Researcher: The target is a DUF2170 domain-containing protein, with the sequence: MSQTAWTVRTLKAALDDAPGRGADELTARVLEGAEPVLLVTMHWQGDLEIFVSVSDQQIAASTLLWPVDEQKDRHAFNEFLLKAQKLVPLSNFGISAVGERDYYELFGEISTTSPIEEILIELRTLAENAIDAASDLRASFVPAA

The starting antibody Fv is: VH: QVQLQESGPGLVKPSETLSLTCTVSGFLVLTKYWHWVRQAPGKGLEWLGVIRVRGRTDYNTPFTSRLTISVDTSKNQFSLKLSSVTAADTAVYYCARFKLNYLDHWGQGTLVTVSS VL: EIVLTQSPDFQSVTPKEKVTITCRASQSLDMFLHWYQQKPDQSPKLLIKHAKTRFSGIPSRFSGSGSGTDFTLTINSLEAEDAATYYCQQVTGLPLTFGQGTKLEIK

Computed backbone of the complex, before any changes:
């Protein structure tokens, strides 16, 4: 059982060598800055980009979906997401500002001491949920009223 | 392409344990919720339970004392055990995948008969 | 527990007719109700999700309506292949529950 908390750099190294991953399943690189961030590209899910940050006790993984201002019936859709998401595995819907636009996002949070296998499950699940949301929720939403 | 296949004995004696396995191909079992649903001959669909990512289970109320759902990630399978069976447990058993919040893929079903 | 009551239990219908099946919930579901079709000797197939949205590949003759406690599945201009049993299902949370089913036979 690992008791050492991950950092962005140790997490990258662990993902590069993770047991049970596909050879071309993902790539990870560190984005430098005031706080480094790990960019994980999920190749088996259409090169989806997941941004991973590490803080004291928490790893946060996030991916952007689509702009809120492009969503038809957005107030009803937002309420639908809030009600529906409790059955979505491991990930939650949110809204994040990127520049001057708000985007829907999916995000997940796990412990910095989680085994690499559980972190890989988190990333795969987040990527699958993002694809499913884009194909099944964005285009087909019909408000109740 | 995702495919689900139920397997297990078609005949189980009363008071024994019914045991079924769902083999998942074309998709990793780890990233979705997986359900069991059954249908007694001539009757409707009855939801039995679910196993979530990382193994948490939820069971329909009548089955909480008898039902166990488990996952074997190395074989990409999940399983059902129903203990202390009676003739009332005779049914077609389906495994199914939960995508977001709906059942999008179902196995073909397997008939289990509980009889002496 | 959320109980779903479908009506009718059984209906014999003629091709090209309009058919309406209802599902009433014991408490509000908002829009969190799905409809499934099960043809004889086959597995169930998702038809309508979230009360009104047709699933991919489902013909436009199928439509869903309603919210809260009263929901309707409509088949406009019924075809012989629509002979099946139809189930509503709630997804507001676990445990999931199904309606008792509505069997349609085509004359």
């Amino acid at each position: 059982m690992s008791q050492t908390a991950w950092t962005v750099r140790t997490l990258k190294a662990a993902l590069d060598d993770a047991p049970g991953r596909g050879a071309d399943e993902l790539t990870a690189r560190v984005l430098e800055g005031a706080e480094p961030v790990l960019l994980v590209t999920m190749h088996w899910q259409g090169d989806l980009e997941i941004f991973v940050s590490v803080s004291d006790q928490q790893i946060a993984a996030s991916t952007l979906l689509w702009p809120v201002d492009e969503q038809k019936d957005r107030h009803a859709f937002n309420e639908f997401l809030l009600k529906a998401q409790k059955l979505v595995p491991l990930s939650n819907f949110g809204i994040s500002a990127v520049g001057e636009r708000d985007y829907y996002e999916l995000f997940g949070e796990i412990s910095t001491t989680s085994p690499i296998e559980e972190i890989l499950i988190e990333l795969r699940t987040l990527a699958e949920n993002a694809i499913d949301a884009a194909s099944d929720l964005r285009a087909s939403f019909v408000p109740a009223a | 392409q995702v495919q689900l296949q139920e397997s297990g004995p078609g005949l189980v004696k009363p008071s024994e344990t019914l045991s079924l396995t769902c083999t998942v191909s074309g998709f990793l079992v780890l990233t979705k919720y997986w359900h069991w649903v059954r249908q007694a001959p001539g009757k409707g669909l009855e939801w039995l339970g679910v196993i979530r990512v990382r193994g948490r289970t939820d069971y329909n109320t009548p089955f909480t004392s008898r039902l166990t759902i488990s996952v074997d990630t190395s074989k990409n399978q999940f399983s059902l055990k129903l203990s202390s069976v009676t003739a009332a447990d005779t049914a077609v058993y389906y495994c199914a995948r939960f995508k977001l919040n709906y059942l999008d893929h179902w196995g073909q079903g397997t008939l289990v008969t509980v009889s002496s | 527990e959320i109980v779903l009551t479908q009506s009718p239990d059984f209906q014999s219908v003629t091709p090209k007719e309009k058919v309406t099946i209802t599902c009433r919930a014991s408490q509000s579901l908002d829009m969190f109700l799905h409809w499934y079709q099960q043809k004889p000797d086959q597995s169930p197939k998702l038809l309508i999700k979230h009360a009104k949205t047709r699933f991919s590949g489902i013909p436009s003759r199928f439509s869903g309506s309603g919210s809260g406690t009263d929901f309707t599945l409509t088949i406009n201009s019924l075809e012989a292949e629509d002979a099946a049993t139809y189930y509503c299902q709630q997804v507001t949370g676990l445990p999931l529950t199904f309606g008792q089913g509505t069997k349609l036979e085509i004359k």

All structures and binding effects here are computed, and none has been tested experimentally.

With each chain numbered sequentially, what does light-chain p.Met31Asp do in the first trial?

Modeller: Predicted affinity falls sharply. This CDR-L1 methionine lies against target Phe80, Phe141, Pro143 and Ala144, whereas aspartate only grazes Phe141. A short, charged side chain probably suits this hydrophobic patch poorly. The starting design stays the parent, the best so far.

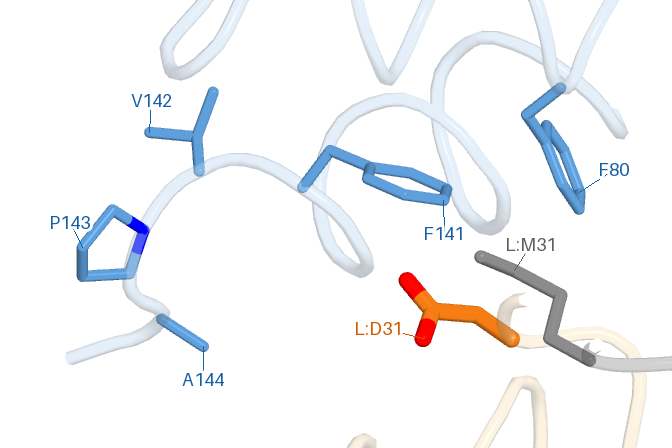
Light-chain p.Met31Asp near target Phe80 and Phe141, with the old side chain gray, the new one orange and target residues blue. The close-ups each come from a single predicted structure, whose polar contacts are dashed; the text goes by what most predictions agree on, which may be fewer bonds.

Researcher: What about heavy-chain p.Lys99His, in CDR-H3?

Modeller: It is predicted to bind much worse. Lysine forms salt bridges with target Asp132 and Asp136. Histidine is shorter and mostly neutral, so it may serve that acidic pair badly, although the mutant has no reliable pose to inspect.

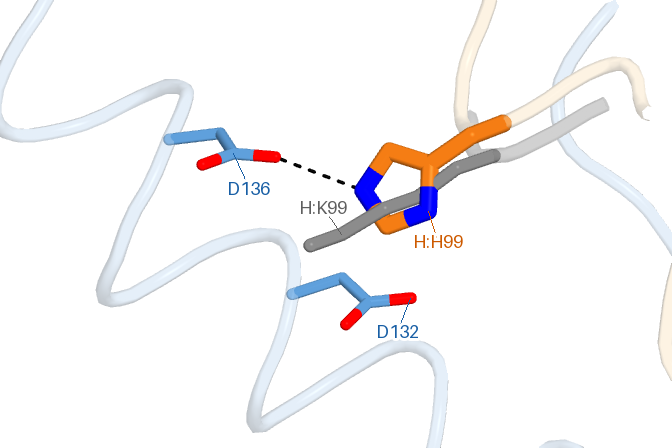
Heavy-chain p.Lys99His beside target Asp132 and Asp136.

Researcher: How does light-chain p.Phe32Ala fare?

Modeller: The mutation is predicted to be severely damaging. In the parent, this CDR-L1 ring covers Phe80, Lys83 and Ala84 on a target helix. The alanine variant cannot be placed with confidence; presumably a methyl group leaves too much of that surface uncovered.

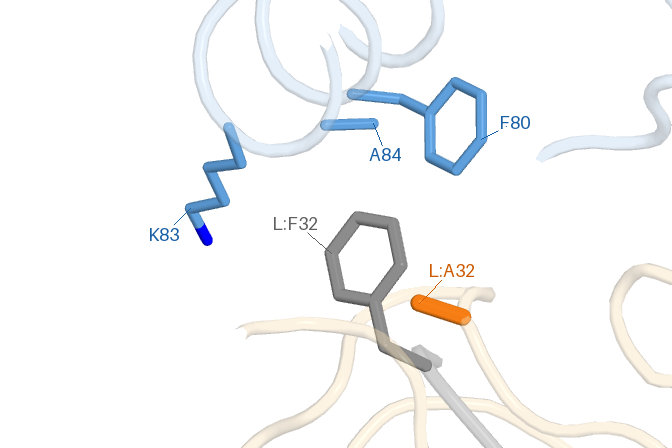
Light-chain p.Phe32Ala with target Phe80, Lys83 and Ala84.

Researcher: And light-chain p.His50Met, in CDR-L2?

Modeller: Predicted affinity falls. Both side chains touch target Phe80, but light-chain Met31 loses its own contact with that residue, among other changes. A flat ring may fit here better than a flexible chain.

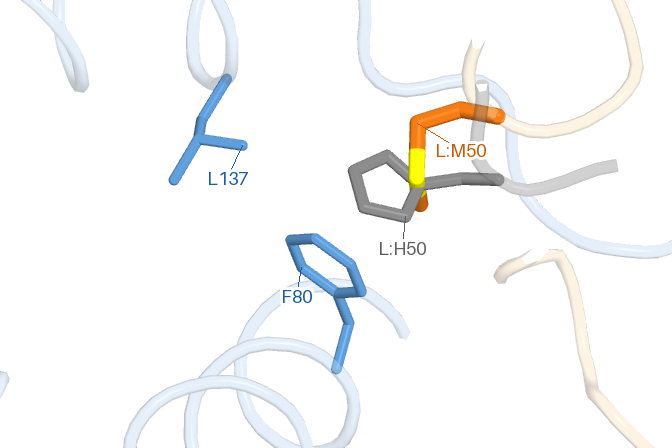
Light-chain p.His50Met near target Phe80 and Leu137.

Researcher: What happens with heavy-chain p.Lys32Arg, in CDR-H1?

Modeller: It is predicted to be tolerated, with little change in affinity. Arginine keeps the salt bridge to target Asp132 and adds hydrogen bonds to Asn129 and the Glu128 backbone. Contacts lost elsewhere with target Leu87 may offset those additions. The parent keeps lysine.

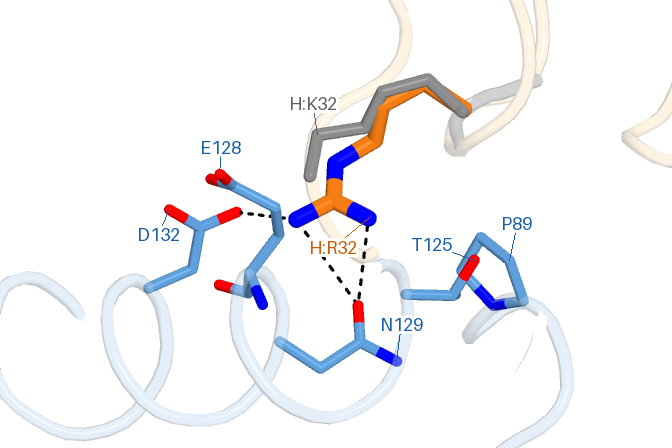
Heavy-chain p.Lys32Arg with target Glu128, Asn129 and Asp132.

Researcher: What does heavy-chain p.Asn101Tyr do in CDR-H3?

Modeller: This variant is predicted to bind worse. Asparagine rests against target Leu87, while tyrosine reaches Phe80, Ala84, Val88 and Leu137 instead. The light chain also loses hydrogen bonds to the target backbone at Asp136 and Ala144. The larger ring may disturb the surrounding fit.

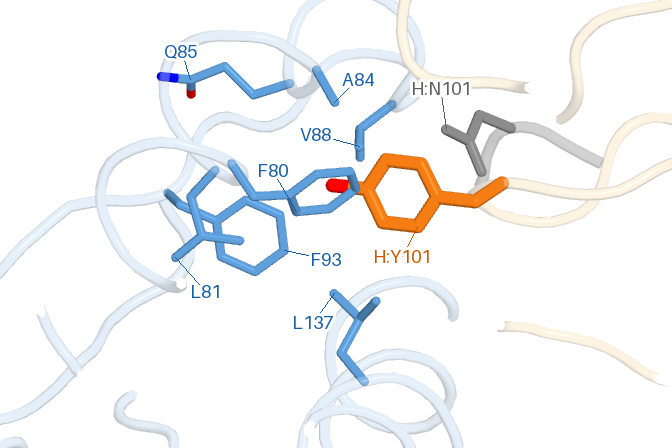
Heavy-chain p.Asn101Tyr among target Phe80, Ala84, Val88 and Leu137.

Researcher: How about heavy-chain p.Lys99Tyr?

Modeller: Predicted affinity falls steeply. As with histidine, no dependable binding arrangement emerges. Both replacements give up the flexible, positively charged side chain that pairs with target Asp132 and Asp136, which suggests that its charge and reach matter.

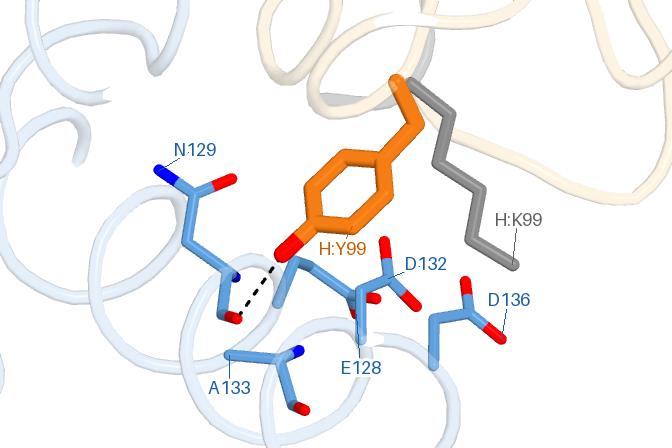
Heavy-chain p.Lys99Tyr near target Asp132, Ala133 and Asp136.

Researcher: What comes of heavy-chain p.Thr31Leu?

Modeller: It is predicted to be very damaging. This CDR-H1 threonine sits against Arg124 and Thr125 on a target helix. Leucine is bulkier and lacks the hydroxyl, so it may not fit, but its complex is too uncertain to show the cause.

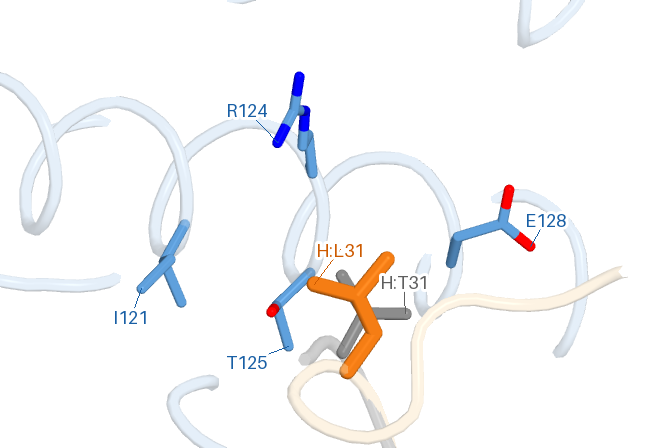
Heavy-chain p.Thr31Leu beside target Arg124 and Thr125.

Researcher: And heavy-chain p.Asn101Leu?

Modeller: The design is predicted to bind worse than the parent. Leucine keeps the contact with target Leu87 and adds Phe80 and Ala84, while light-chain contacts with target Val142 and Ala144 are lost. As with tyrosine, extra hydrophobic packing brings no benefit, so a small polar residue may fit better.

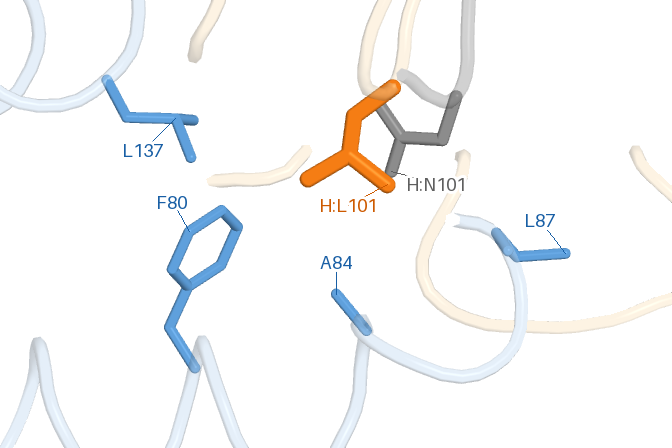
Heavy-chain p.Asn101Leu with target Phe80, Ala84 and Leu87.

Researcher: What is the effect of light-chain p.Asp30Leu, in CDR-L1?

Modeller: Predicted affinity falls. The salt bridge to target Lys83 disappears, and leucine meets Ala76 instead. The antibody shifts, losing heavy-chain contacts with target Glu118, Arg124 and Glu128 while making others. The charge pair may help hold its orientation.

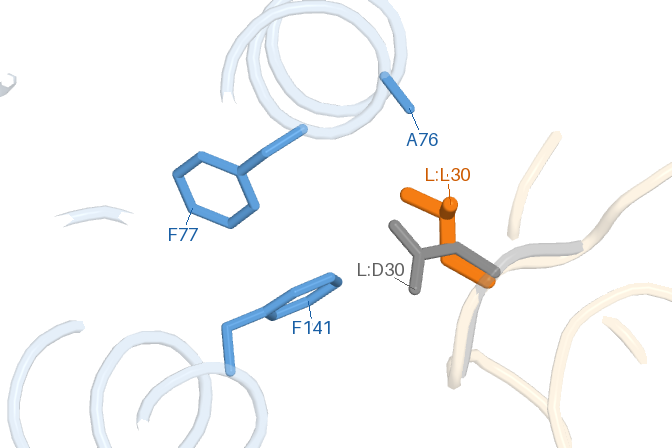
Light-chain p.Asp30Leu near target Ala76, Phe77 and Phe141, with the old binder superimposed on the new pose.

Researcher: How does heavy-chain p.Leu28Ile compare with the parent?

Modeller: Predicted affinity is essentially unchanged. This CDR-H1 leucine only brushes target Arg124, and isoleucine makes no consistent contact, so little seems to be at stake. The mutation is not carried forward.

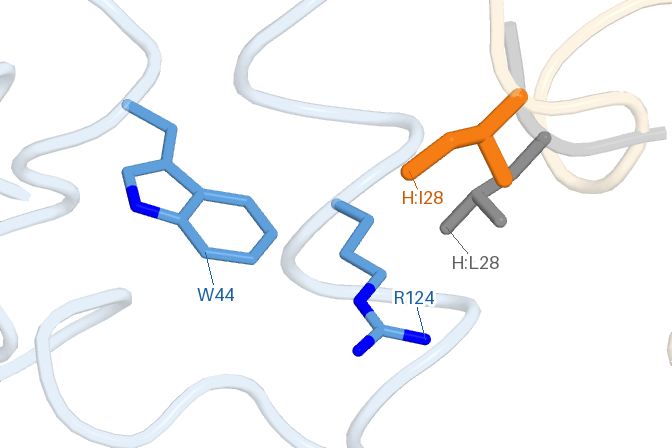
Heavy-chain p.Leu28Ile with target Trp44 and Arg124.

Researcher: What about light-chain p.Asp30Gln?

Modeller: It is predicted to bind far worse. Glutamine is polar but cannot replace the salt bridge to target Lys83, and the binding mode becomes uncertain. Both neutral replacements point to a need for negative charge, though the contacts do not explain why glutamine fares worse than leucine.

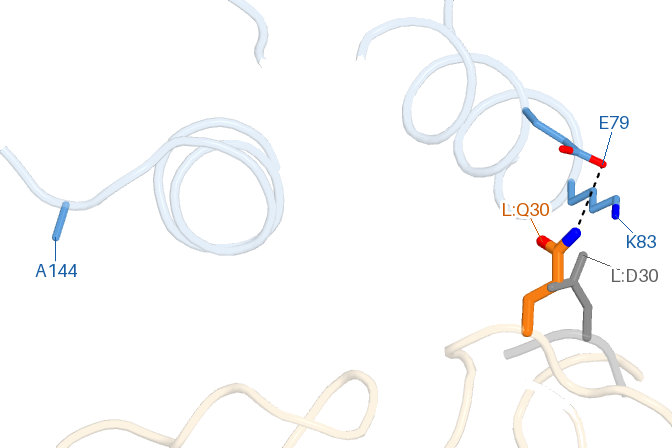
Light-chain p.Asp30Gln near target Glu79, Lys83 and Ala144.

Researcher: And heavy-chain p.Leu30Thr, in CDR-H1?

Modeller: Predicted affinity rises, and this design becomes the parent. Leucine leans on target Ile121, whereas threonine only skims Ile121 and Thr125. The contacts alone do not account for the gain; a smaller, more polar residue may simply sit more comfortably in this loop.

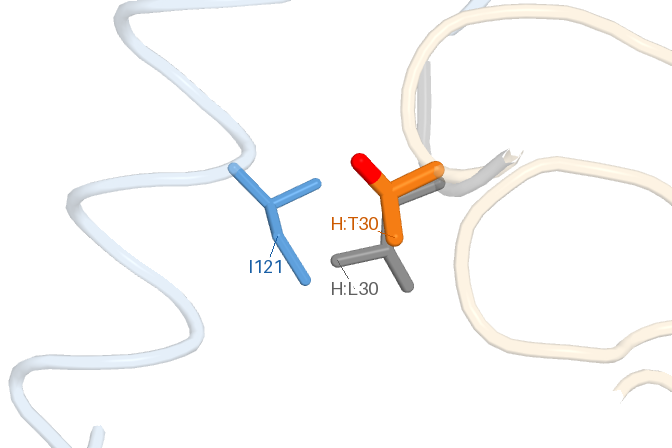
Heavy-chain p.Leu30Thr beside target Ile121.

Researcher: What does light-chain p.His50Trp do on that parent?

Modeller: It is predicted to be advantageous, and joins heavy-chain Thr30 in the new parent. Tryptophan keeps the contact with target Phe80 and extends to Leu137. Elsewhere, heavy-chain Arg54 gains a salt bridge to target Glu118, while some light-chain hydrogen bonds are lost. Given the methionine result, a broad aromatic face probably suits this hydrophobic patch.

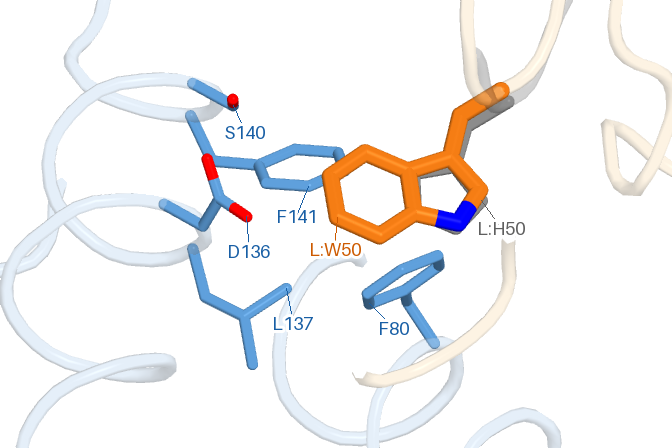
Light-chain p.His50Trp with target Phe80, Leu137 and Phe141.

Researcher: How does heavy-chain p.Thr31Tyr fare?

Modeller: Predicted affinity falls a long way. Tyrosine still touches target Arg124 but loses Thr125. Together with the leucine trial, this suggests there is little room for a large side chain against that helix.

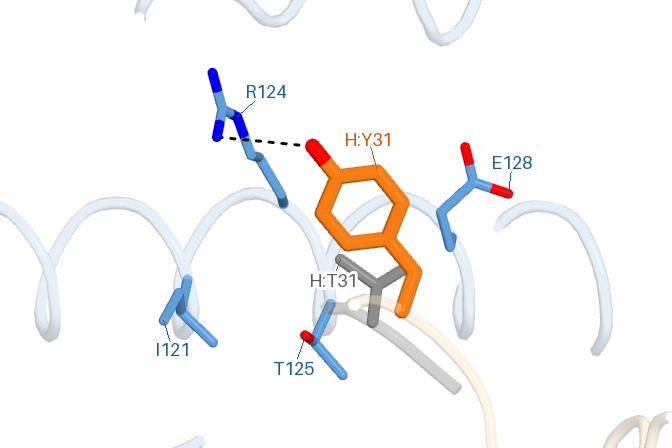
Heavy-chain p.Thr31Tyr near target Arg124 and Thr125.

Researcher: What happens with heavy-chain p.Leu103Phe, in CDR-H3?

Modeller: The variant is predicted to bind worse. Neither residue makes lasting contact with the target, but light-chain Thr53 no longer packs against target Ser140. The effect is probably indirect, perhaps through packing within the antibody.

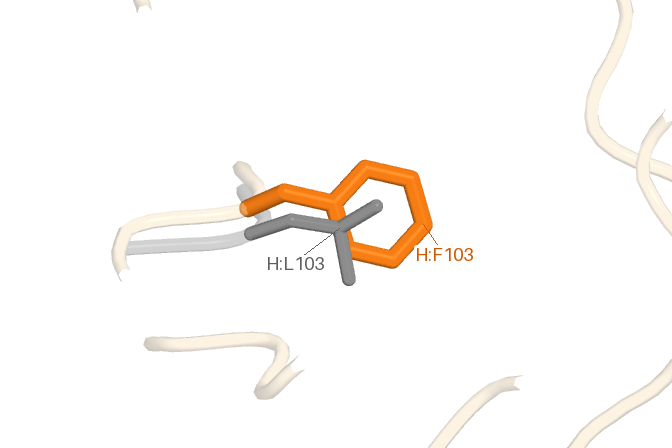
Heavy-chain p.Leu103Phe, with no target residue close enough to draw.

Researcher: And heavy-chain p.Val53Tyr, in CDR-H2?

Modeller: That mutation is predicted to be highly damaging. Valine nestles against target Pro89 and Leu90, while tyrosine meets Leu90 and Ile121. Next door, heavy-chain Arg54 loses its packing against target Leu90, its hydrogen bond to the Glu118 backbone and its salt bridge to Glu122. The ring likely displaces that arginine.

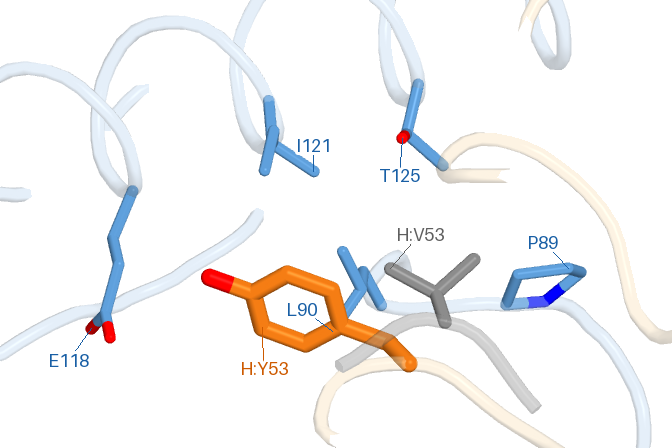
Heavy-chain p.Val53Tyr among target Pro89, Leu90, Glu118 and Ile121.

Researcher: Which design is best overall?

Modeller: The one carrying heavy-chain p.Leu30Thr + light-chain p.His50Trp. It is predicted to bind much better than the start, and its interface is modelled with confidence. Its sequence is: VH: QVQLQESGPGLVKPSETLSLTCTVSGFLVTTKYWHWVRQAPGKGLEWLGVIRVRGRTDYNTPFTSRLTISVDTSKNQFSLKLSSVTAADTAVYYCARFKLNYLDHWGQGTLVTVSS VL: EIVLTQSPDFQSVTPKEKVTITCRASQSLDMFLHWYQQKPDQSPKLLIKWAKTRFSGIPSRFSGSGSGTDFTLTINSLEAEDAATYYCQQVTGLPLTFGQGTKLEIK

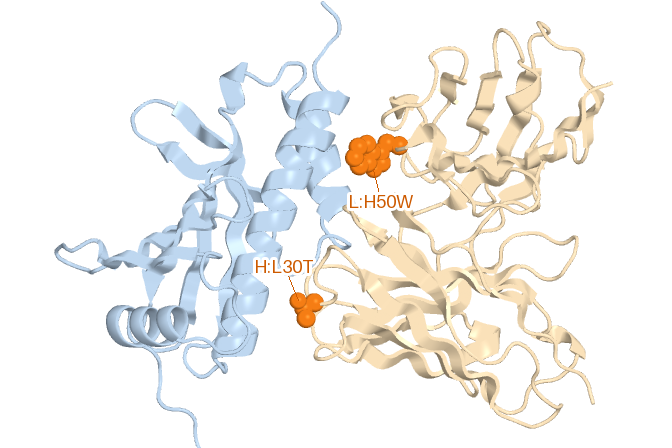
The final complex, with the target pale blue, the binder pale orange and side chains that differ from the start as orange spheres.

Researcher: What does this target want from a binder?

Modeller: The predictions favor hydrophobic cover around target Phe80, Leu137 and Phe141, supplied by light-chain Met31 and the aromatic rings of Phe32 and Trp50.

They also favor complementary charges: light-chain Asp30 opposite target Lys83, heavy-chain Arg54 opposite target Glu118 and Glu122, and lysine or arginine at heavy-chain position 32 opposite target Asp132. Heavy-chain Lys99 is preferred over histidine or tyrosine, although in the final model it lies against Asp132 without its original salt bridges.

Compact side chains do best at heavy-chain Thr30, Thr31, Val53 and Asn101. The predictions argue against adding bulk there or at heavy-chain Leu103, neutralizing light-chain Asp30, or putting small or acidic residues over the hydrophobic patch, and a side chain that touches more of this target does not necessarily raise predicted affinity.